# Nanobody mutations at the FbpA interface

The target is Fur-regulated basic protein FbpA from Bacillaceae: MDIFDEHAKVLKKLFDNKKAQKEIIEKMGNGINSELENQLQTLKKEYCVLSKLERTYDDRYEFN

The starting nanobody, numbered sequentially like the target, is: QVKLEESGGGLVQAGGSLRLSCAASGRTFSRLNLGWFRQTPGKERELVAAIFWKGGFTHYADSVKGRFTISRDNAKSTVYLQMNSLKPEDTAVYYCAAWDSESGNLYWGPGTQVTVSS

The predicted pose of the binder on its target:
Amino acid sequence: MDIFDEHAKVLKKLFDNKKAQKEIIEKMGNGINSELENQLQTLKKEYCVLSKLERTYDDRYEFN
Amino acid sequence: QVKLEESGGGLVQAGGSLRLSCAASGRTFSRLNLGWFRQTPGKERELVAAIFWKGGFTHYADSVKGRFTISRDNAKSTVYLQMNSLKPEDTAVYYCAAWDSESGNLYWGPGTQVTVSS
């Protein structure tokens, strides 16, 4: 799998993660729910890791 | 912040063509990577095409190679998807997406329906 295909998979994961966060926020609404809050924090941590990884791909394209 | 809005969807016969547009409002369009996703009922969302700000490099899903072309017009802050030789399998909601690698910010539009009849 080349660098371009890897980058595309990371982007898909970022978009899916953001959608999942939005859905959890909608489920919580104005209510308090510690399980949903924990899931949201897990997703936010994952998003941060994926975003950091995504930033590394631009430097890998300089030979194109 | 960036807002994305798709247009150009609709009903088209198999073998036909359609051009989707995605207008971006906000700052720094020229530094954004842009792409199109699609989703059919009962299937996972699929990245269809991407165009990168650096070098204008493009990527396509195997299912659309040779039929679809992504392009961007930085002066109009717009990304396009030219869809030729459309098949019923191309029926989906198409979503415009943008991402800024420096900030990690990520944007998507509300989607536009494309329906290809046989």

All structures and outcomes here are computed predictions, with no binding measured.

## CDR2 and the flanking loops

Trial 1. Is the nanobody expected to keep, gain or lose binding with F to D at position 52, in CDR2?

Result: Likely to lose binding, so the starting design remains the baseline. Its F52 rests against target F4, H7 and Y61, whereas the variant cannot be placed reliably. A small, charged side chain probably suits this aromatic patch poorly.

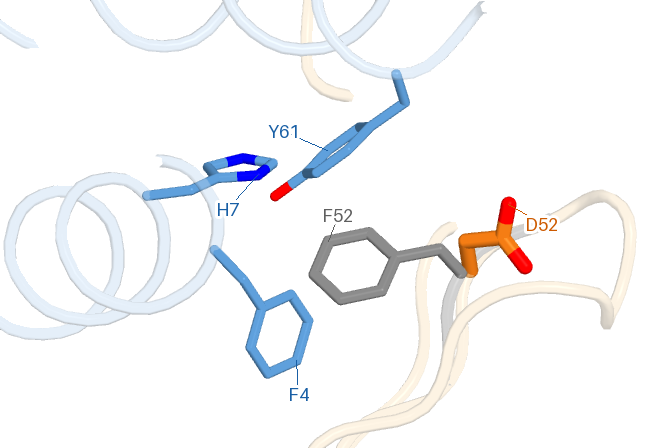
F to D at position 52, overlaid on the baseline pose near F4, H7 and Y61, with the old side chain gray, the new orange and target residues blue. In every panel, a dashed line is a polar contact in that particular model; a bond that most other predictions lack is treated as absent in the text.

Trial 2. With N to H at position 33 (CDR1) and L to W at position 106 (CDR3), does the nanobody hold on as well?

Result: Yes, about as well in the prediction; the baseline stays. N33 only grazes the target, while H33 meets its H7 and hydrogen bonds to E54. W106 keeps target F15 and trades L14 for L11. Losses at binder F37 and A97 may offset the gains.

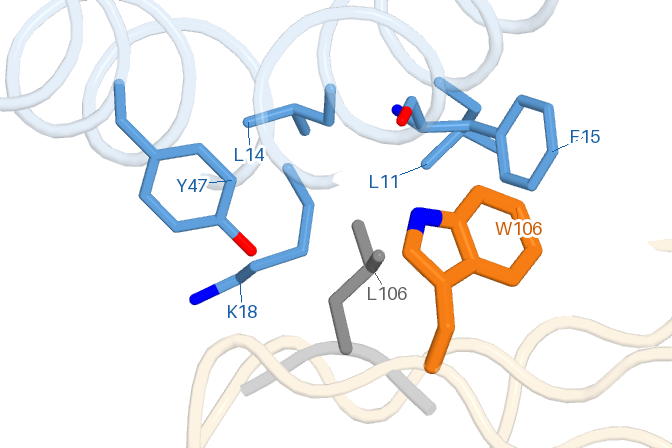
L to W at position 106, with target L11, L14, F15, K18 and Y47.

Trial 3. Do F to Y at position 52 and Y to R at position 107 (CDR3) sacrifice binding strength?

Result: Yes, predicted strength falls, and both are dropped. No dependable pose emerges. Since Y107 only brushes target F15, the added hydroxyl at 52 is the likelier cause, though this is not isolated.

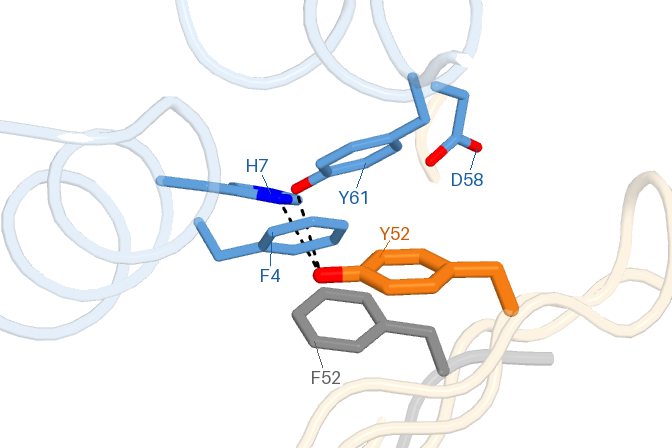
F to Y at position 52, with target F4, H7, D58 and Y61.

Trial 4. Is binding gained or reduced with W to L at position 53 and T to I at position 58, both in CDR2?

Result: Neither, as modelled; the baseline stands. The old residues skim target D58 and F4 respectively, and the new ones make no lasting contact, so little seems to be at stake.

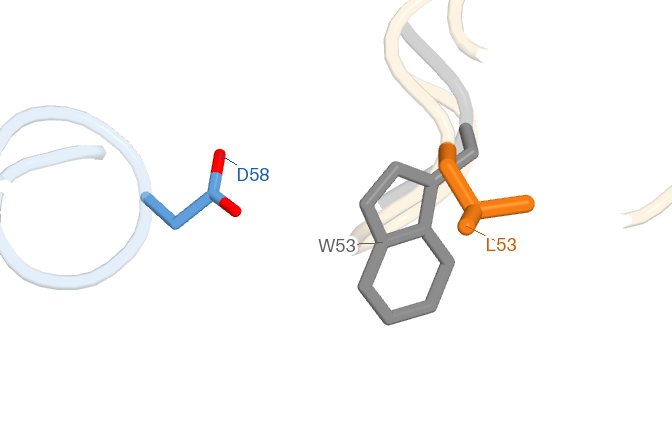
W to L at position 53, with target D58.

Trial 5. Should we expect F to P at position 57, in CDR2, to keep, gain or lose binding?

Result: Likely to keep it, leaving the baseline in place. Proline gives up the ring's contact with target F4, which appears dispensable here.

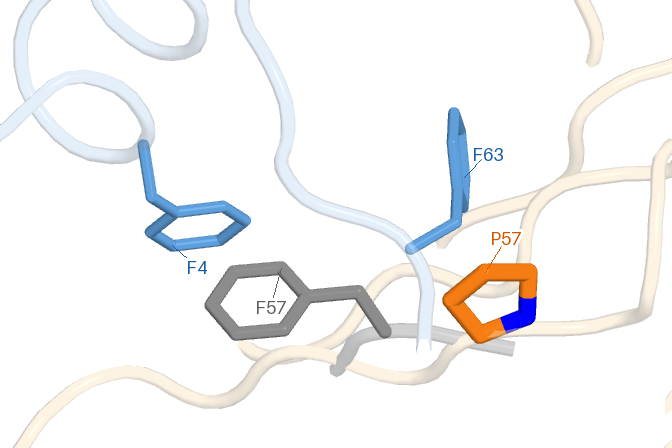
F to P at position 57, with target F4 and F63.

Trial 6. Does the nanobody hold on as well with F to D at position 52 and S to R at position 101 (CDR3)?

Result: No, it is predicted to hold less well, and neither is kept. Baseline S101 hydrogen bonds to target E54 and D58. Arginine could pair with those acids, but the pose is uncertain, as with the position 52 mutation alone.

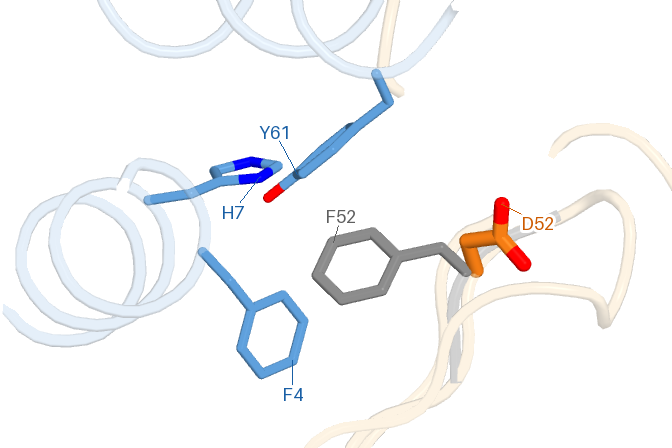
F to D at position 52, overlaid on the baseline pose near target F4, H7 and Y61.

Trial 7. Does K to R at position 54, in CDR2, sacrifice strength?

Result: No, computed strength is preserved, and the baseline continues. Lysine lightly touches target D58 and E62; arginine forms salt bridges with D59 and E62. These bring no clear benefit, perhaps because water competes for the charges.

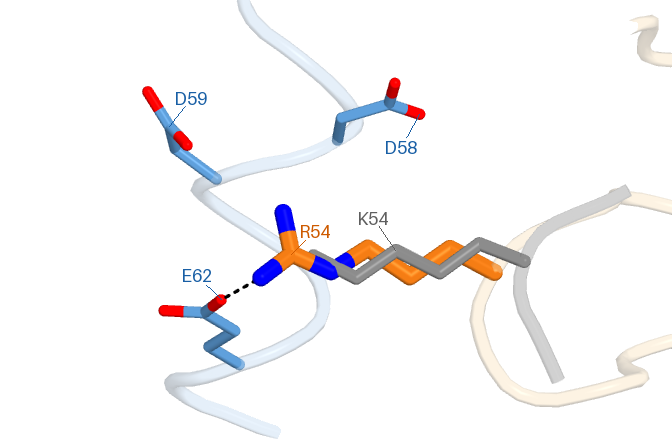
K to R at position 54, with target D58, D59 and E62.

## Around the target's L11 and E54

Trial 8. Is binding gained or reduced with N to E at position 33 and G to N at position 56 (CDR2)?

Result: Gained, by prediction, and both enter the baseline. E33 reaches target H7 but lies near the like-charged E54 and D58, while position 56 has no stable contact before or after. Binder W99 shifts its hydrogen bond from target E54 to the L11 backbone, and framework R45 settles against target F15 and K19. The contacts do not clearly explain the gain or assign it to either mutation.

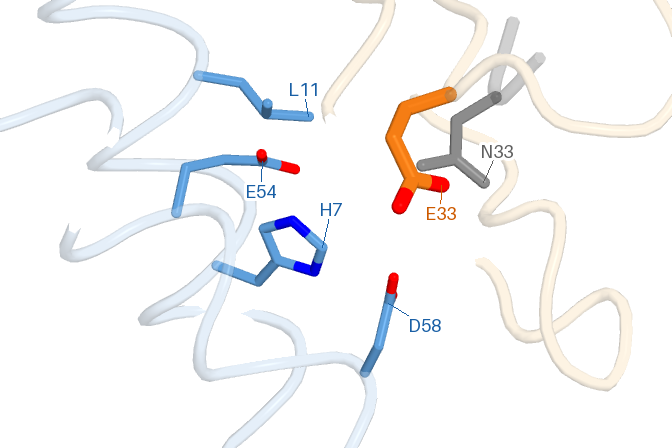
N to E at position 33, with target H7, L11, E54 and D58.

Trial 9. Is W to Y at position 99, in CDR3, expected to keep, gain or lose binding?

Result: Likely to gain a great deal, and Y99 joins the baseline. Like tryptophan, it covers target L11, L14 and F15. It also lies against E54 and hydrogen bonds to S51 instead of the L11 backbone. A smaller ring with a polar tip seems to fit this junction of hydrophobic and polar helical surface. Binder E33 gains target L11 and binder L106 gains Y47, although R45 loses its contacts.

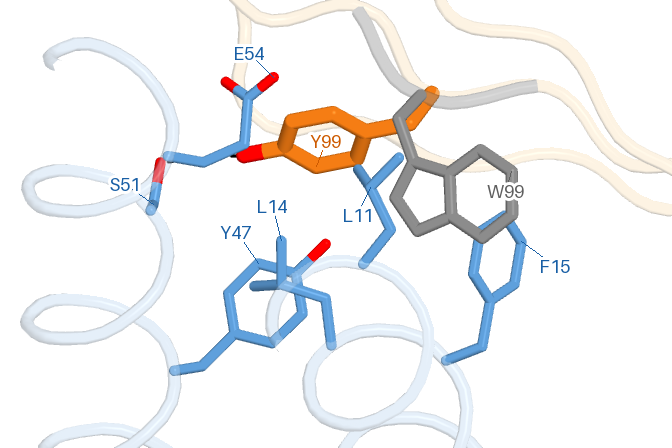
W to Y at position 99, with target L11, L14, F15, Y47, S51 and E54.

Trial 10. With F to Q at position 52 and Y to R at position 99, does the nanobody hold on as well?

Result: No, the predicted hold is far weaker, and both are discarded. The pose becomes unreliable. Baseline F52 now also reaches target A8 and L11, so losing it along with Y99 probably strips much of the hydrophobic core.

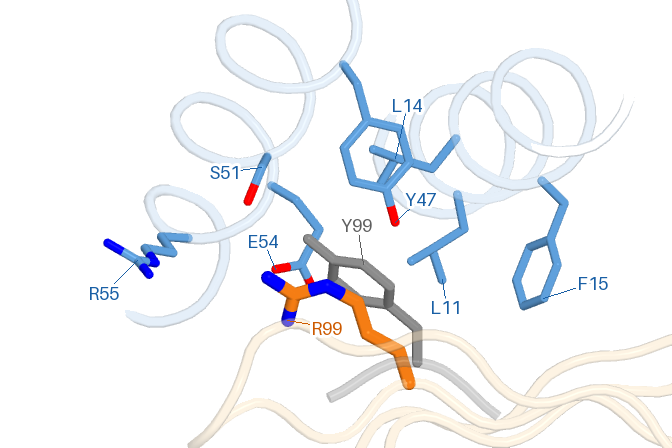
Y to R at position 99, overlaid on the baseline pose near target L11, L14, F15, Y47, S51, E54 and R55.

Trial 11. Do F to I at position 57 and Y to H at position 99 sacrifice strength?

Result: Yes, modelled strength drops sharply; the baseline stays. F57 contacts target F4 and Y61, but the variant has no trustworthy pose. Proline was tolerated at 57 earlier, so suspicion falls on histidine, which is shorter and more polar than tyrosine.

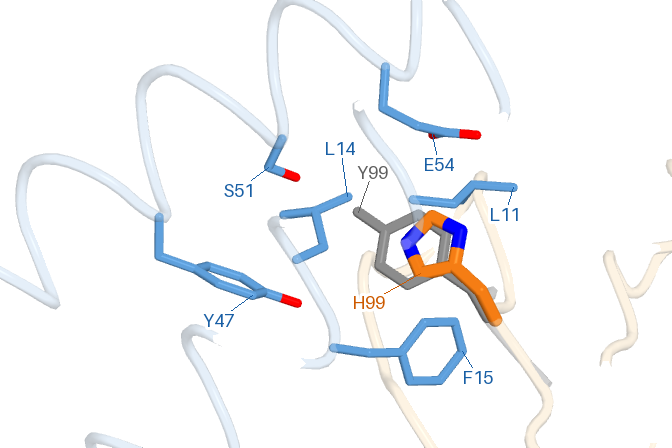
Y to H at position 99, with target L11, L14, F15, Y47, S51 and E54.

## The borders of the hydrophobic patch

Trial 12. Is binding gained or reduced with F to V at position 57 and A to V at position 97 (CDR3)?

Result: Reduced, in the prediction, so neither is retained. V57 keeps target F4 and exchanges Y61 for F63. V97 still meets target F15, but binder Y99 loses F15 and binder L106 loses Y47. Extra bulk at 97 may displace these neighbours, though either mutation could be responsible.

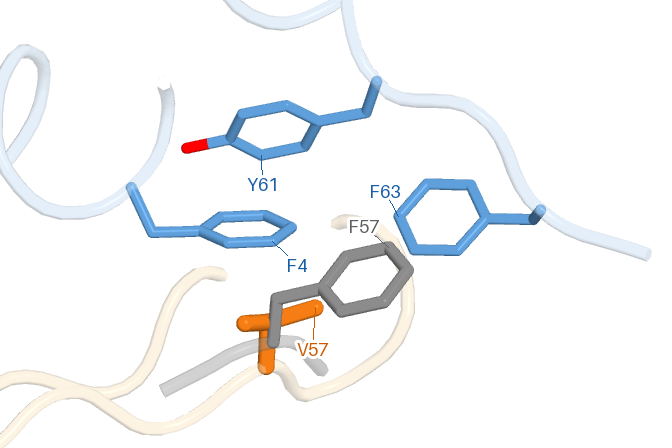
F to V at position 57, with target F4, Y61 and F63.

Trial 13. Are F to Y at position 52 and H to D at position 59 (CDR2) expected to keep, gain or lose binding?

Result: Likely to lose heavily; the baseline holds. H59 touches target A8 and hydrogen bonds to D5, whereas the variant cannot be positioned with confidence. Aspartate may repel D5, and tyrosine may again disturb the aromatic patch.

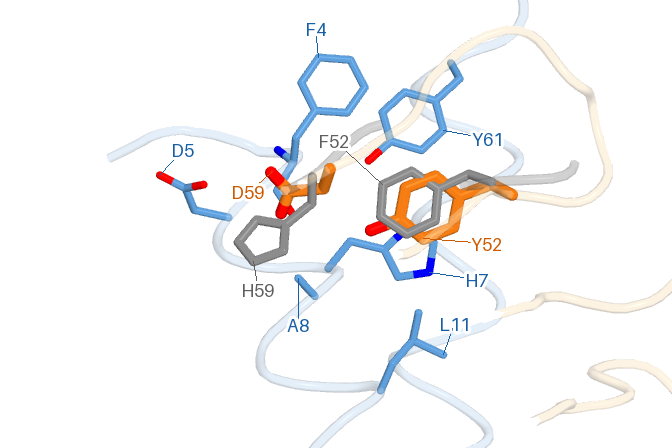
F to Y at position 52 and H to D at position 59, with target F4, D5, H7, A8, L11 and Y61.

Trial 14. Does the nanobody hold on as well with E to Y at position 102, in CDR3?

Result: Yes, about equally as computed, and E102 stays. Its backbone hydrogen bond to target R55 gives way to a glancing contact, suggesting that this bond contributes little.

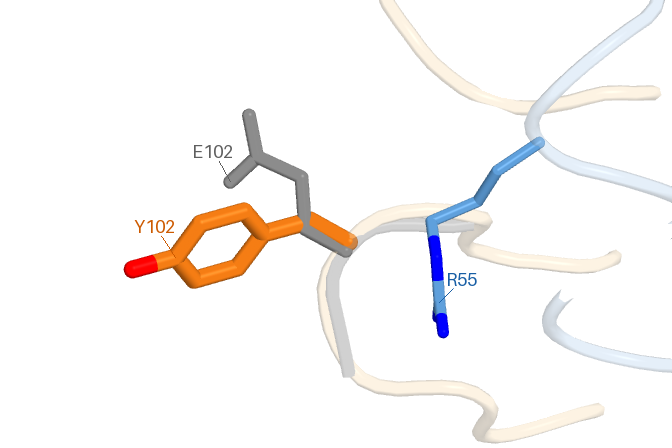
E to Y at position 102, with target R55.

Trial 15. Do W to R at position 53 and H to W at position 59 sacrifice strength?

Result: No, predicted strength improves, and both enter the baseline. Where W53 merely leans on target D58, R53 forms a salt bridge. W59 preserves the hydrogen bond to target D5 and the contact with A8, and its larger ring reaches F4. Charge pairing and broader packing are both plausible causes.

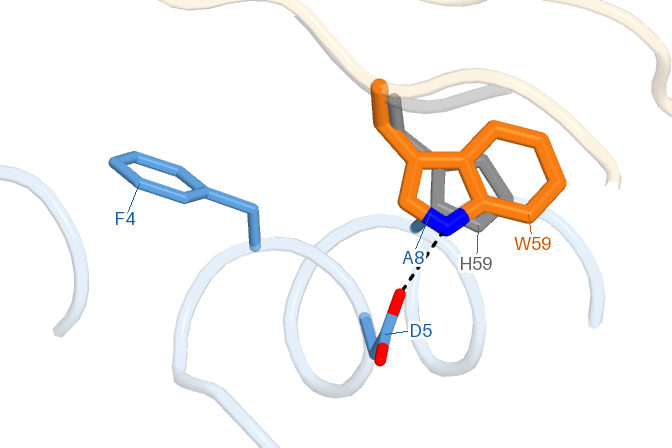
H to W at position 59, with target F4, D5 and A8.

Trial 16. Is binding gained or reduced with T to M at position 58?

Result: Neither, by prediction, so T58 remains. Threonine just grazes target F4 and methionine finds no consistent partner, which fits a peripheral position.

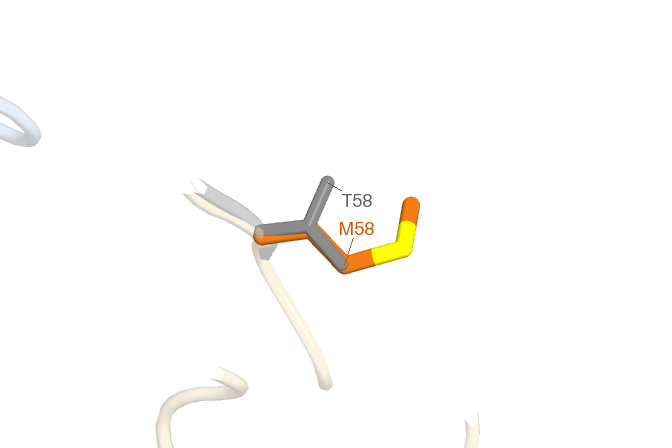
T to M at position 58, with no target residue close enough to draw.

## What the target favors

The best design carries E33, R53, N56, W59 and Y99 and is predicted to bind far better than the start: QVKLEESGGGLVQAGGSLRLSCAASGRTFSRLELGWFRQTPGKERELVAAIFRKGNFTWYADSVKGRFTISRDNAKSTVYLQMNSLKPEDTAVYYCAAYDSESGNLYWGPGTQVTVSS

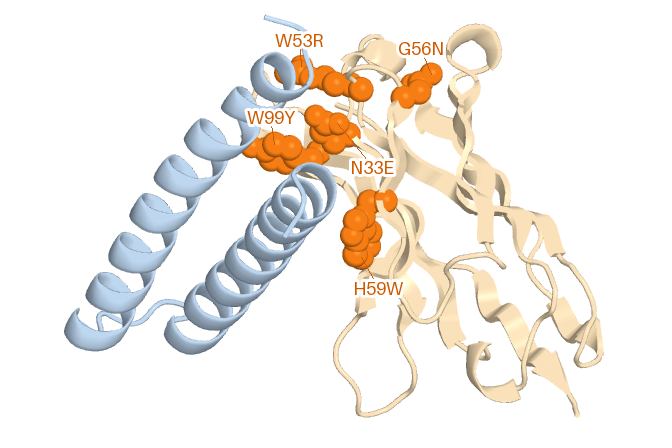
The whole final complex, with the target pale blue, the binder pale orange and the mutated side chains as orange spheres.

The predictions favor aromatic side chains along the target's hydrophobic helical face. Binder F52 covers target F4, H7, A8, L11 and Y61, while binder Y99 covers L11, L14 and F15 and hydrogen bonds to S51. Binder F37, A97, L106 and W108 surround target F15. Tryptophan at 59 and a positive charge at 53, facing target D58, are favored as a pair, as are E33 and N56 for less evident reasons.

The predictions argue against replacing F52, even with tyrosine, and against arginine or histidine at 99, aspartate at 59 and valines at 57 and 97, although only aspartate at 52 is tested alone. The substitutions tried singly at binder positions 54, 57, 58 and 102 make little predicted difference.